The target was a DUF1330 domain-containing protein from Erythrobacteraceae.

Target sequence: MSAYIIATYDVTDPEGFAAYGPSVGPTLAGTGVEVLAIDPASTAIEGDPPKTTVVLKFPDAAAARAWYDSPEYSAIKHLRTDNSKGRMVLVQGFVPPAG

Starting binder sequence: SDVDDLTVEELLRQAREFAAENPGAAEFYLDVIKDPDEYLRLMVKNPKKSSPEKKRVLRDQRREVKKMPKEDAILAAVILDFTFIQYVVSQ

In silico complex, binder last:
Amino acid sequence: MSAYIIATYDVTDPEGFAAYGPSVGPTLAGTGVEVLAIDPASTAIEGDPPKTTVVLKFPDAAAARAWYDSPEYSAIKHLRTDNSKGRMVLVQGFVPPAG
Amino acid sequence: SDVDDLTVEELLRQAREFAAENPGAAEFYLDVIKDPDEYLRLMVKNPKKSSPEKKRVLRDQRREVKKMPKEDAILAAVILDFTFIQYVVSQ
């Protein structure tokens, strides 16, 4: 069952963050991911959400966790976490009842 | 599109189209990216194997982006990164 990584955050230090974007793409190789959204200027519908929204679809939750915990991502994850404020969640996909 | 298929002319066209259609996103990248050449260097730094041909194409594209006006170069670098991401995840 598909699973999703959804990140929402605001960049707090643009200079420190600048290397994150170009560094993350290579970490996705071989993971089975589909990149659904990279939106640094997301439209707020309710409340005051962060401006950046990223949506990644993985074949399953194990694949998503393996990517997040991978040596490749772990080596560059700090470029986002040190220079932004937000959340990252792993979401189980909804499978409609069999018709 | 594959990274290998982007000419300088097409890259400039896509960069300008991106800015026109996505002004908020363009503003973000223009604020965050101060050195588009360094951005592209990091994009291709992947320690996984890249064929010599792929490395040559990316080096050539990076050289052409370096010649662009700065704002065009920044947005072109982002377009190349998105194209490269699609290539990487499609393997």
């Amino acid at each position: 069952m598909s699973a999703y990584i959804i990140a929402t955050y605001d960049v707090t230090d643009p200079e420190g963050f600048a290397a994150y974007g170009p560094s993350v793409g290579p970490t996705l190789a071989g993971t089975g991911v589909e990149v659904l959204a990279i939106d640094p200027a997301s439209t707020a519908i309710e409340g005051d959400p962060p401006k950046t929204t990223v949506v990644l679809k993985f074949p399953d939750a194990a694949a998503a966790r393996a990517w997040y915990d991978s040596p490749e991502y772990s080596a560059i994850k700090h470029l986002r976490t040190d220079n932004s404020k937000g959340r990252m969640v792993l979401v189980q996909g909804f499978v409609p009842p069999a018709g | 599109s594959d990274v290998d298929d982007l000419t300088v002319e097409e890259l400039l066209r896509q960069a300008r189209e991106f800015a026109a259609e996505n002004p908020g996103a363009a503003e973000f990248y223009l604020d965050v990216i101060k050195d588009p050449d360094e951005y592209l260097r990091l994009m291709v730094k992947n320690p996984k194997k890249s064929s010599p041909e792929k490395k040559r194409v990316l080096r050539d594209q990076r050289r052409e982006v370096k010649k662009m006006p700065k704002e065009d170069a920044i947005l072109a670098a982002v377009i190349l990164d998105f194209t490269f991401i699609q290539y990487v995840v499609s393997q």

All structures and outcomes here were computed by structure prediction, and none was measured in a lab.

Trial 1 made two swaps in the binder, G24F and L42M. Gly24 had grazed the target's Ala41, and Leu42 had rested on its Ala19 and Pro22. The variant ranked far worse than the starting design. It could not be placed reliably on the target. A ring may have been too bulky for a glycine's space, but the two effects could not be separated.

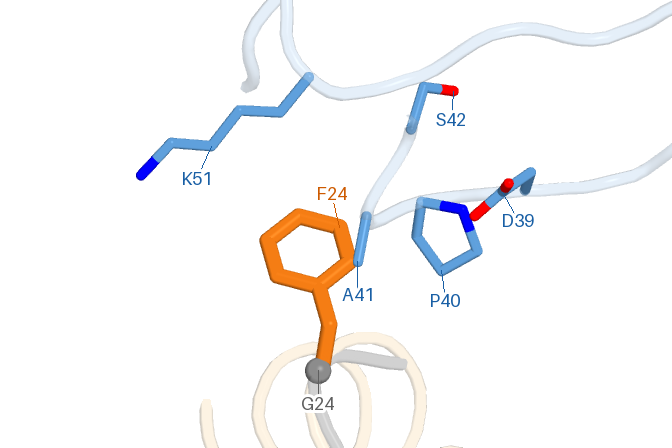
G24F overlaid on the earlier pose near target Asp39, Pro40 and Ala41, with the old side chain gray, the new one orange and target residues blue. Each close-up shows one of several predicted models, with close polar atoms joined by dashes; the text follows the consensus of the predictions, so the two can differ.

Trial 2 combined N22R and D81N. The binder's Asn22, in a loop, had no lasting contact, while Asp81 in helix 5 brushed target Gly21 and Pro22. The pair was predicted to boost binding and was carried forward as the best design so far. Arg22 formed a salt bridge with target Asp39, Asn81 hydrogen-bonded to the backbone of target Gly21, and binder Val32 gained contact with target Pro14. Arginine offers reach and positive charge, and asparagine can donate a hydrogen bond where aspartate cannot, so either or both may have helped.

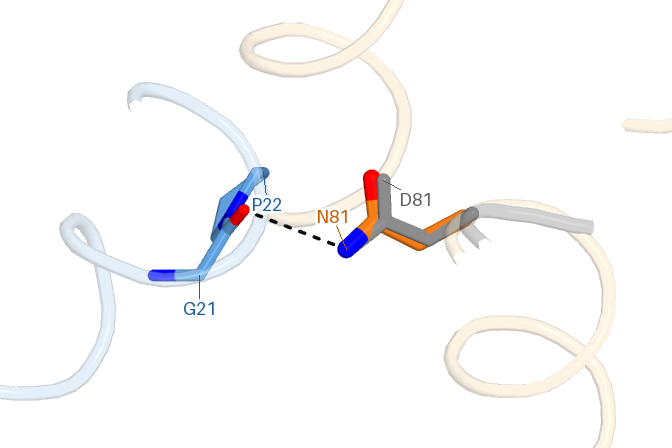
D81N beside target Gly21 and Pro22.

Trial 3 tested V32E and V88I on that new design. Binder Val32 had covered target Pro14 and Ala18, and Val88 had met target Ala29. The modelled interface deteriorated sharply. With no dependable pose, the cause stayed unclear, though a charge on a nonpolar patch and extra bulk at position 88 were both candidates.

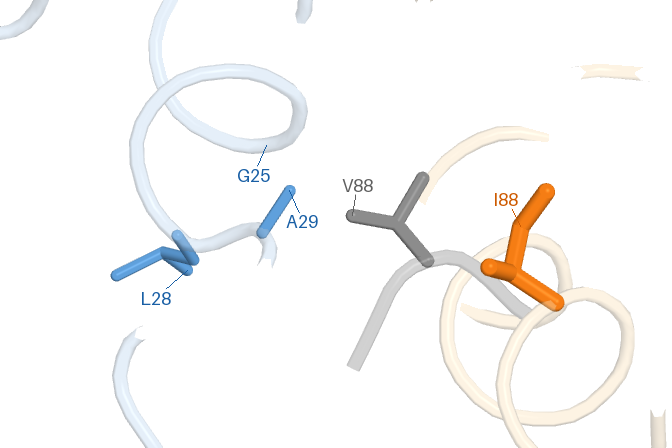
V88I overlaid on the earlier pose near target Gly25, Leu28 and Ala29.

In trial 4, R22E replaced the binder's partner for target Asp39, and D31W replaced an aspartate at the edge of target Pro14. This variant scored far below the best design so far. No convincing pose emerged. Glutamate would be expected to repel Asp39, although the large tryptophan may also have interfered.

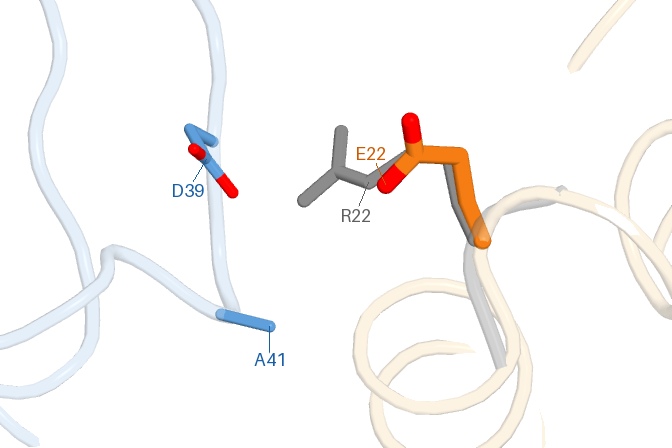
R22E overlaid on the earlier pose near target Asp39 and Ala41.

Trial 5 paired L42E with F82L. Binder Leu42 had lain on target Ala19 and Pro22, and Phe82 on target Ile38. Predicted binding was essentially unchanged, and the swaps were not kept. Glu42 held the same contacts, probably through its methylene groups, while the smaller Leu82 only skimmed Ile38.

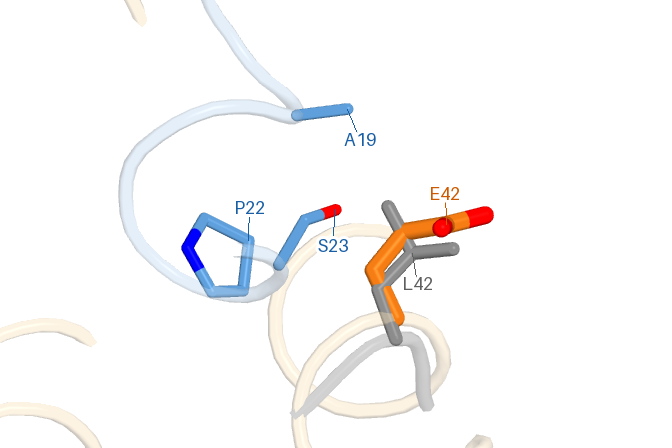
L42E beside target Ala19, Pro22 and Ser23.

Trial 6 introduced D31Y and F82Y, where the binder had lightly touched target Pro14 and leaned on target Ile38, respectively. The variant ranked about level with the best design so far, which stayed in place. Tyr31 settled on Pro14 and Tyr82 retained Ile38, but binder Phe28 lost target Phe17. The gain and loss may have cancelled.

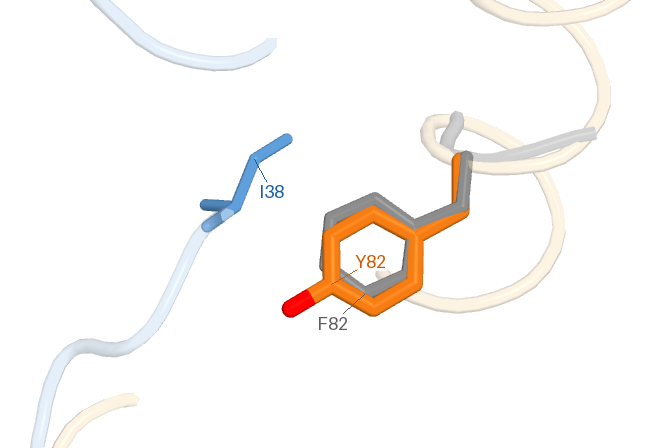
F82Y next to target Ile38.

Trial 7 brought R22L and L42F, changing the binder residues that met target Asp39 and the target's Ala19–Pro22 patch. Predicted binding was reduced. Phe42 kept the patch and binder Asn81 gained packing on Pro22, but Leu22 found no stable partner. Losing the salt bridge was the likeliest cost.

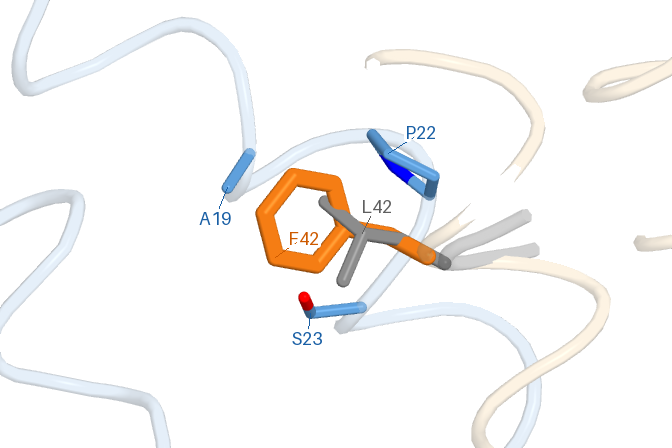
L42F beside target Ala19, Pro22 and Ser23.

The swaps in trial 8 were V32Y and Q86V. Binder Val32 had sat on target Pro14 and Ala18, and Gln86 had just reached target Val35. The variant ranked far worse. Its position on the target was uncertain, leaving no contacts to explain the drop. Valine's low helix propensity might have mattered in helix 5.

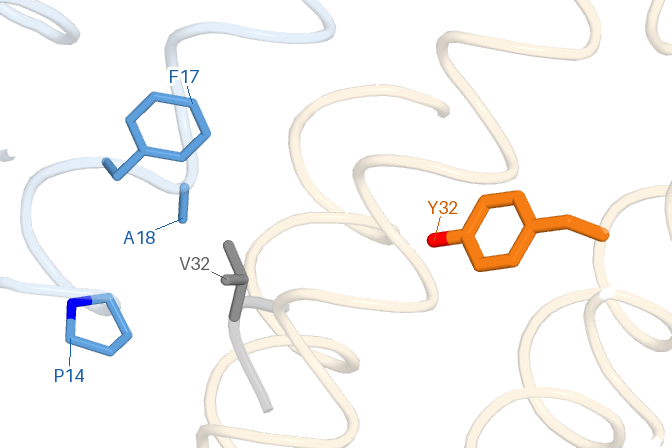
V32Y overlaid on the earlier pose near target Pro14, Phe17 and Ala18.

Trial 9 applied Y39L and N81S. The binder's Tyr39 had pressed on target Pro22, and Asn81 had bonded to the backbone of target Gly21. Together the swaps were predicted to diminish binding greatly. Leu39 still met Pro22, but Ser81 had no steady partner and the pose shifted, parting binder Phe28 from target Phe17 and binder Leu42 from target Ala19. Serine was probably too short for the hydrogen bond, and losing the ring may have loosened the fit.

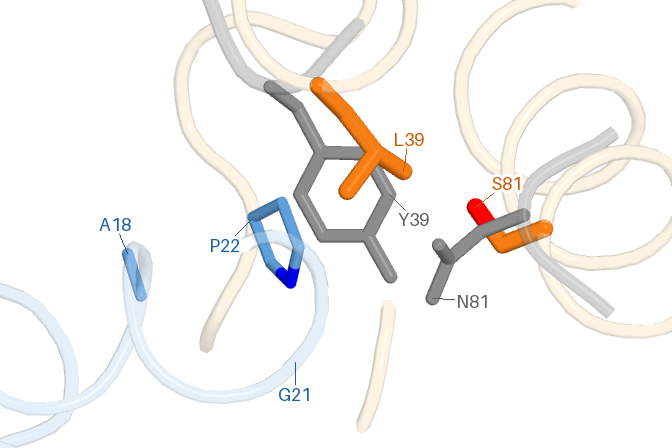
Y39L and N81S near target Ala18, Gly21 and Pro22.

Trial 10 changed helix 5 with F84Y and V88H. Binder Phe84 had brushed target Pro26, and Val88 had rested on target Ala29. The modelled interface deteriorated. Tyr84 made no lasting contact, His88 lay on target Gly25 and Pro26 instead of Ala29, and binder Ile85 lost Gly25. The larger histidine may have crowded its neighbour off this shallow surface.

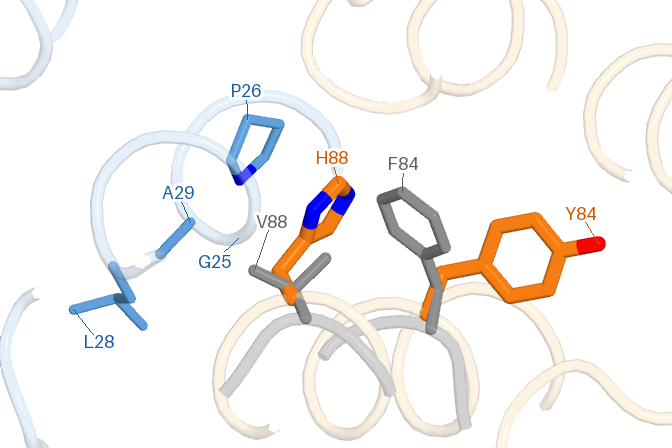
V88H and F84Y near target Gly25, Pro26, Leu28 and Ala29.

In trial 11, R22N restored the binder's original residue opposite target Asp39, and V32E again replaced the valine on target Pro14 and Ala18. The result scored below the best design so far. The salt bridge vanished, a plausible cause. Glu32 lay against target Pro14, Phe17 and Ala18, while binder Phe28 lost Phe17. Glutamate could therefore fit here, so it did not by itself explain the missing pose in trial 3.

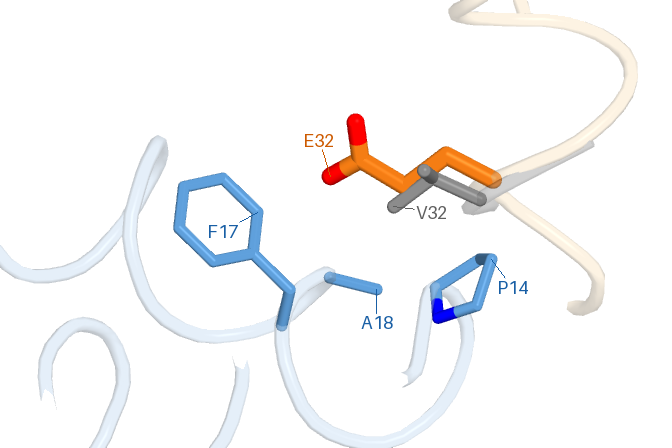
V32E beside target Pro14, Phe17 and Ala18.

Trial 12 used M43L and I85V, at binder positions touching target Pro22 and Gly25, respectively. Predicted binding stayed about the same, and neither swap was adopted. Leu43 kept Pro22, while Val85 only grazed target Gly25, Leu28 and Val35. Both swaps preserved nonpolar character, which may explain the tolerance.

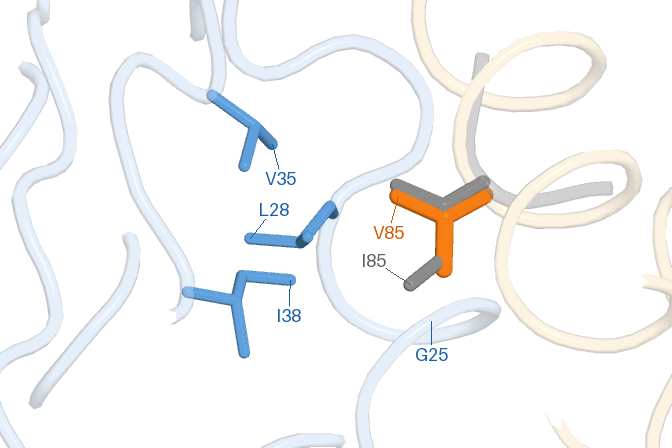
I85V near target Gly25, Leu28, Val35 and Ile38.

Trial 13 joined R22I to L42Y. Binder Arg22 had paired with target Asp39, and Leu42 had covered target Ala19 and Pro22. The variant ranked worse. As in trial 7, the ring kept those contacts and binder Asn81 gained Pro22, but position 22 disengaged. The shared loss again pointed to the salt bridge.

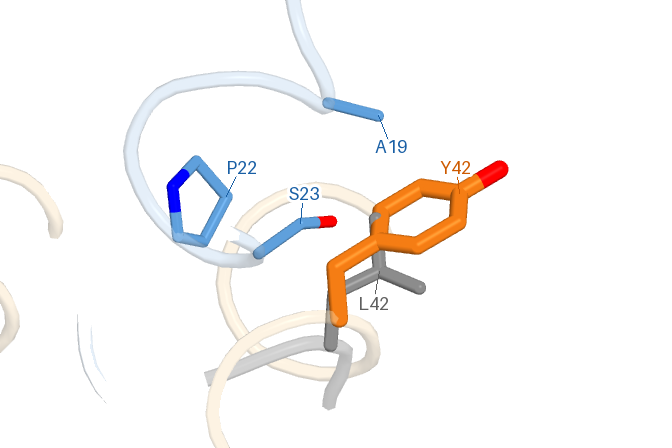
L42Y beside target Ala19, Pro22 and Ser23.

Trial 14 made F28M and K49R. Binder Phe28 had spanned target Val11, Phe17 and Pro40, and the loop residue Lys49 had touched target Ala29. The variant scored roughly level with the best design so far and was set aside. Arg49 kept Ala29, Met28 retained only Pro40, and binder Val32 lost target Pro14. The contacts did not reveal why thinner packing cost so little.

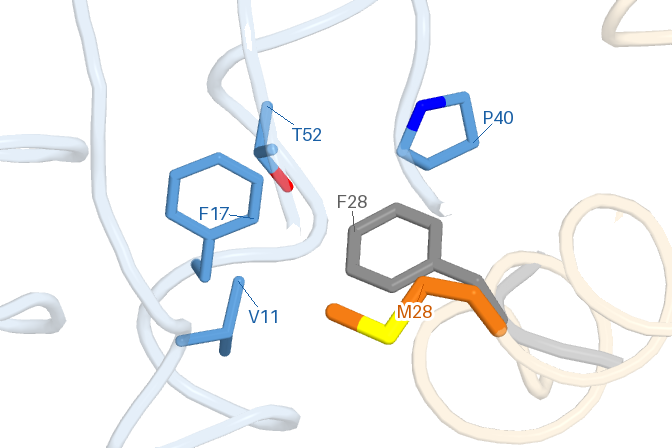
F28M near target Val11, Phe17, Pro40 and Thr52.

Trial 15 enlarged two binder residues through F84W and V89I. Phe84 had skimmed target Pro26, and Val89 had nestled against target Leu28 and Val33. Predicted binding was reduced. Ile89 kept the same partners, whereas Trp84, like Tyr84 earlier, made no stable contact. Extra bulk apparently bought nothing, but so small a change in contacts hardly explained the decline.

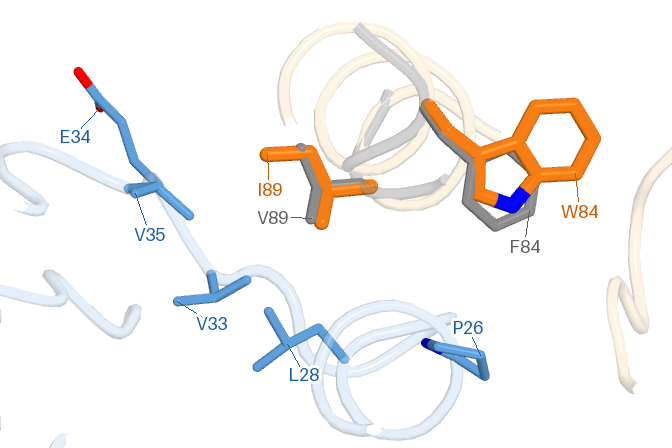
V89I and F84W near target Pro26, Leu28, Val33 and Val35.

Trial 16 combined Y29L and M43Q. Binder Tyr29 had lain against target Pro40, and Met43 against target Pro22. The variant fell far below the best design so far in score. No reliable pose was found. Prolines pack well against aromatic and other nonpolar groups, so removing the ring or adding a polar amide could have been responsible.

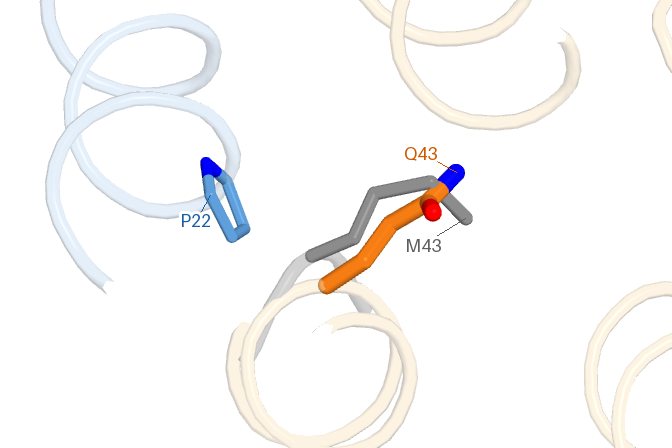
M43Q overlaid near target Pro22.

Trial 17 tested P47A in a binder loop and Q61L in helix 4, where neither old residue had steady contact with the target. The modelled interface improved, and this became the best design so far. The new residues also stayed clear of the target, but binder Asn46 gained a hydrogen bond to the backbone of target Pro22. Removing the adjacent proline may have freed Asn46 to turn, though an indirect effect of Leu61 could not be excluded.

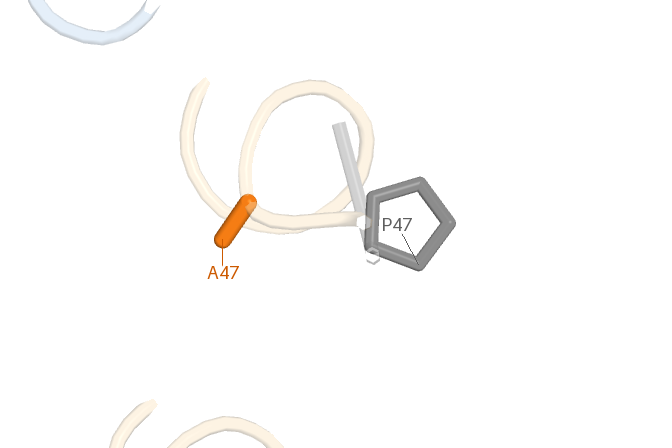
P47A with the old binder overlaid on the new pose and no target residue close enough to draw.

Trial 18 added R22I and V32Y to that design, replacing the binder's arginine at target Asp39 and its valine on target Pro14 and Ala18. The pair was predicted to diminish binding. Tyr32 kept both contacts and reached target Phe17, showing that a ring could fit, but Ile22 had no partner. The added packing apparently did not offset the lost salt bridge.

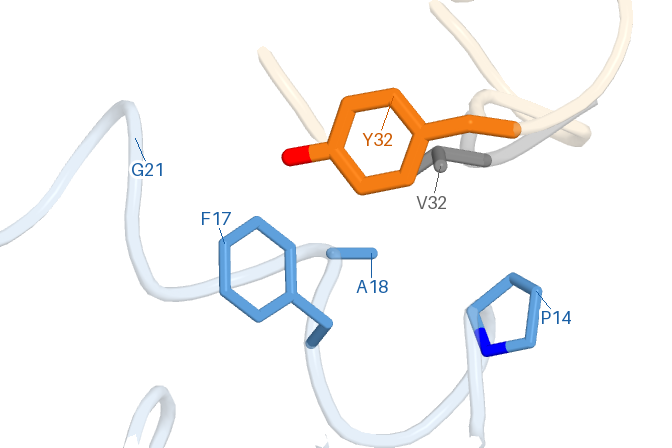
V32Y beside target Pro14, Phe17, Ala18 and Gly21.

Trial 19 paired R22I with F28Y. Binder Arg22 had engaged target Asp39, and Phe28 now lay on target Val11 and Pro40. The variant ranked worse. The salt bridge disappeared, Tyr28 held only Pro40, and binder Val32 lost target Ala18. Both the missing charge and the reduced packing may have contributed.

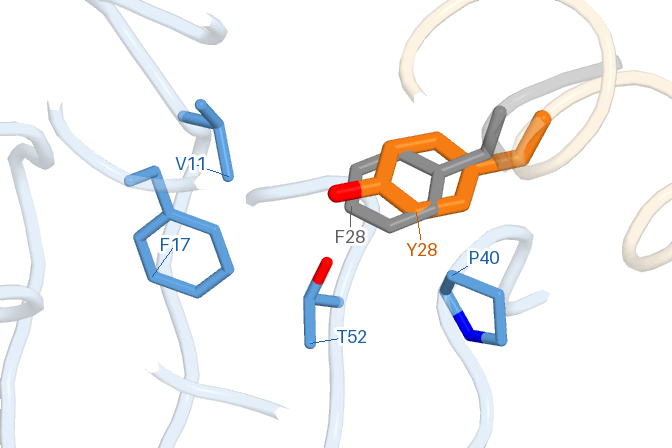
F28Y near target Val11, Phe17, Pro40 and Thr52.

The best design overall came from trial 17 and carried N22R, D81N, P47A and Q61L. It ranked far better than the start, with a confidently predicted interface.

Final binder sequence: SDVDDLTVEELLRQAREFAAERPGAAEFYLDVIKDPDEYLRLMVKNAKKSSPEKKRVLRDLRREVKKMPKEDAILAAVILNFTFIQYVVSQ

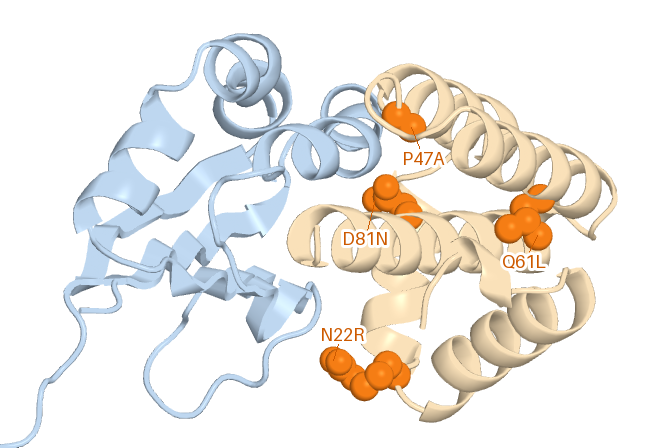
The final complex, with the target pale blue, the binder pale orange and side chains that differ from the start as orange spheres.

For this target, the predictions favored broad nonpolar packing with well-placed polar anchors. The clearest anchor was binder Arg22 opposite target Asp39: every variant that replaced it ranked worse, although each carried a second swap. The favored design also used asparagines at binder positions 81 and 46 to bond with the backbone of target Gly21 and Pro22, respectively.

In the binder's helix 2, Ala25, Phe28 and Tyr29 covered target Pro40, with Phe28 also reaching target Val11 and the compact Val32 meeting target Pro14 and Ala18. In helix 3, Tyr39, Leu42 and Met43 surrounded target Pro22. In helix 5, Phe82 met target Ile38, while the branched Ile85, Val88 and Val89 covered target Gly25, Ala29, Leu28 and Val33. Binder positions 28, 42, 43, 82 and 85 accepted some substitutions with little predicted change.

With the caution that swaps were always tested in pairs, the predictions argued against losing the positive charge at binder position 22, shortening Asn81, removing the rings of Tyr29 or Tyr39, making position 43 polar, or adding bulk at positions 24, 32, 84 and 88.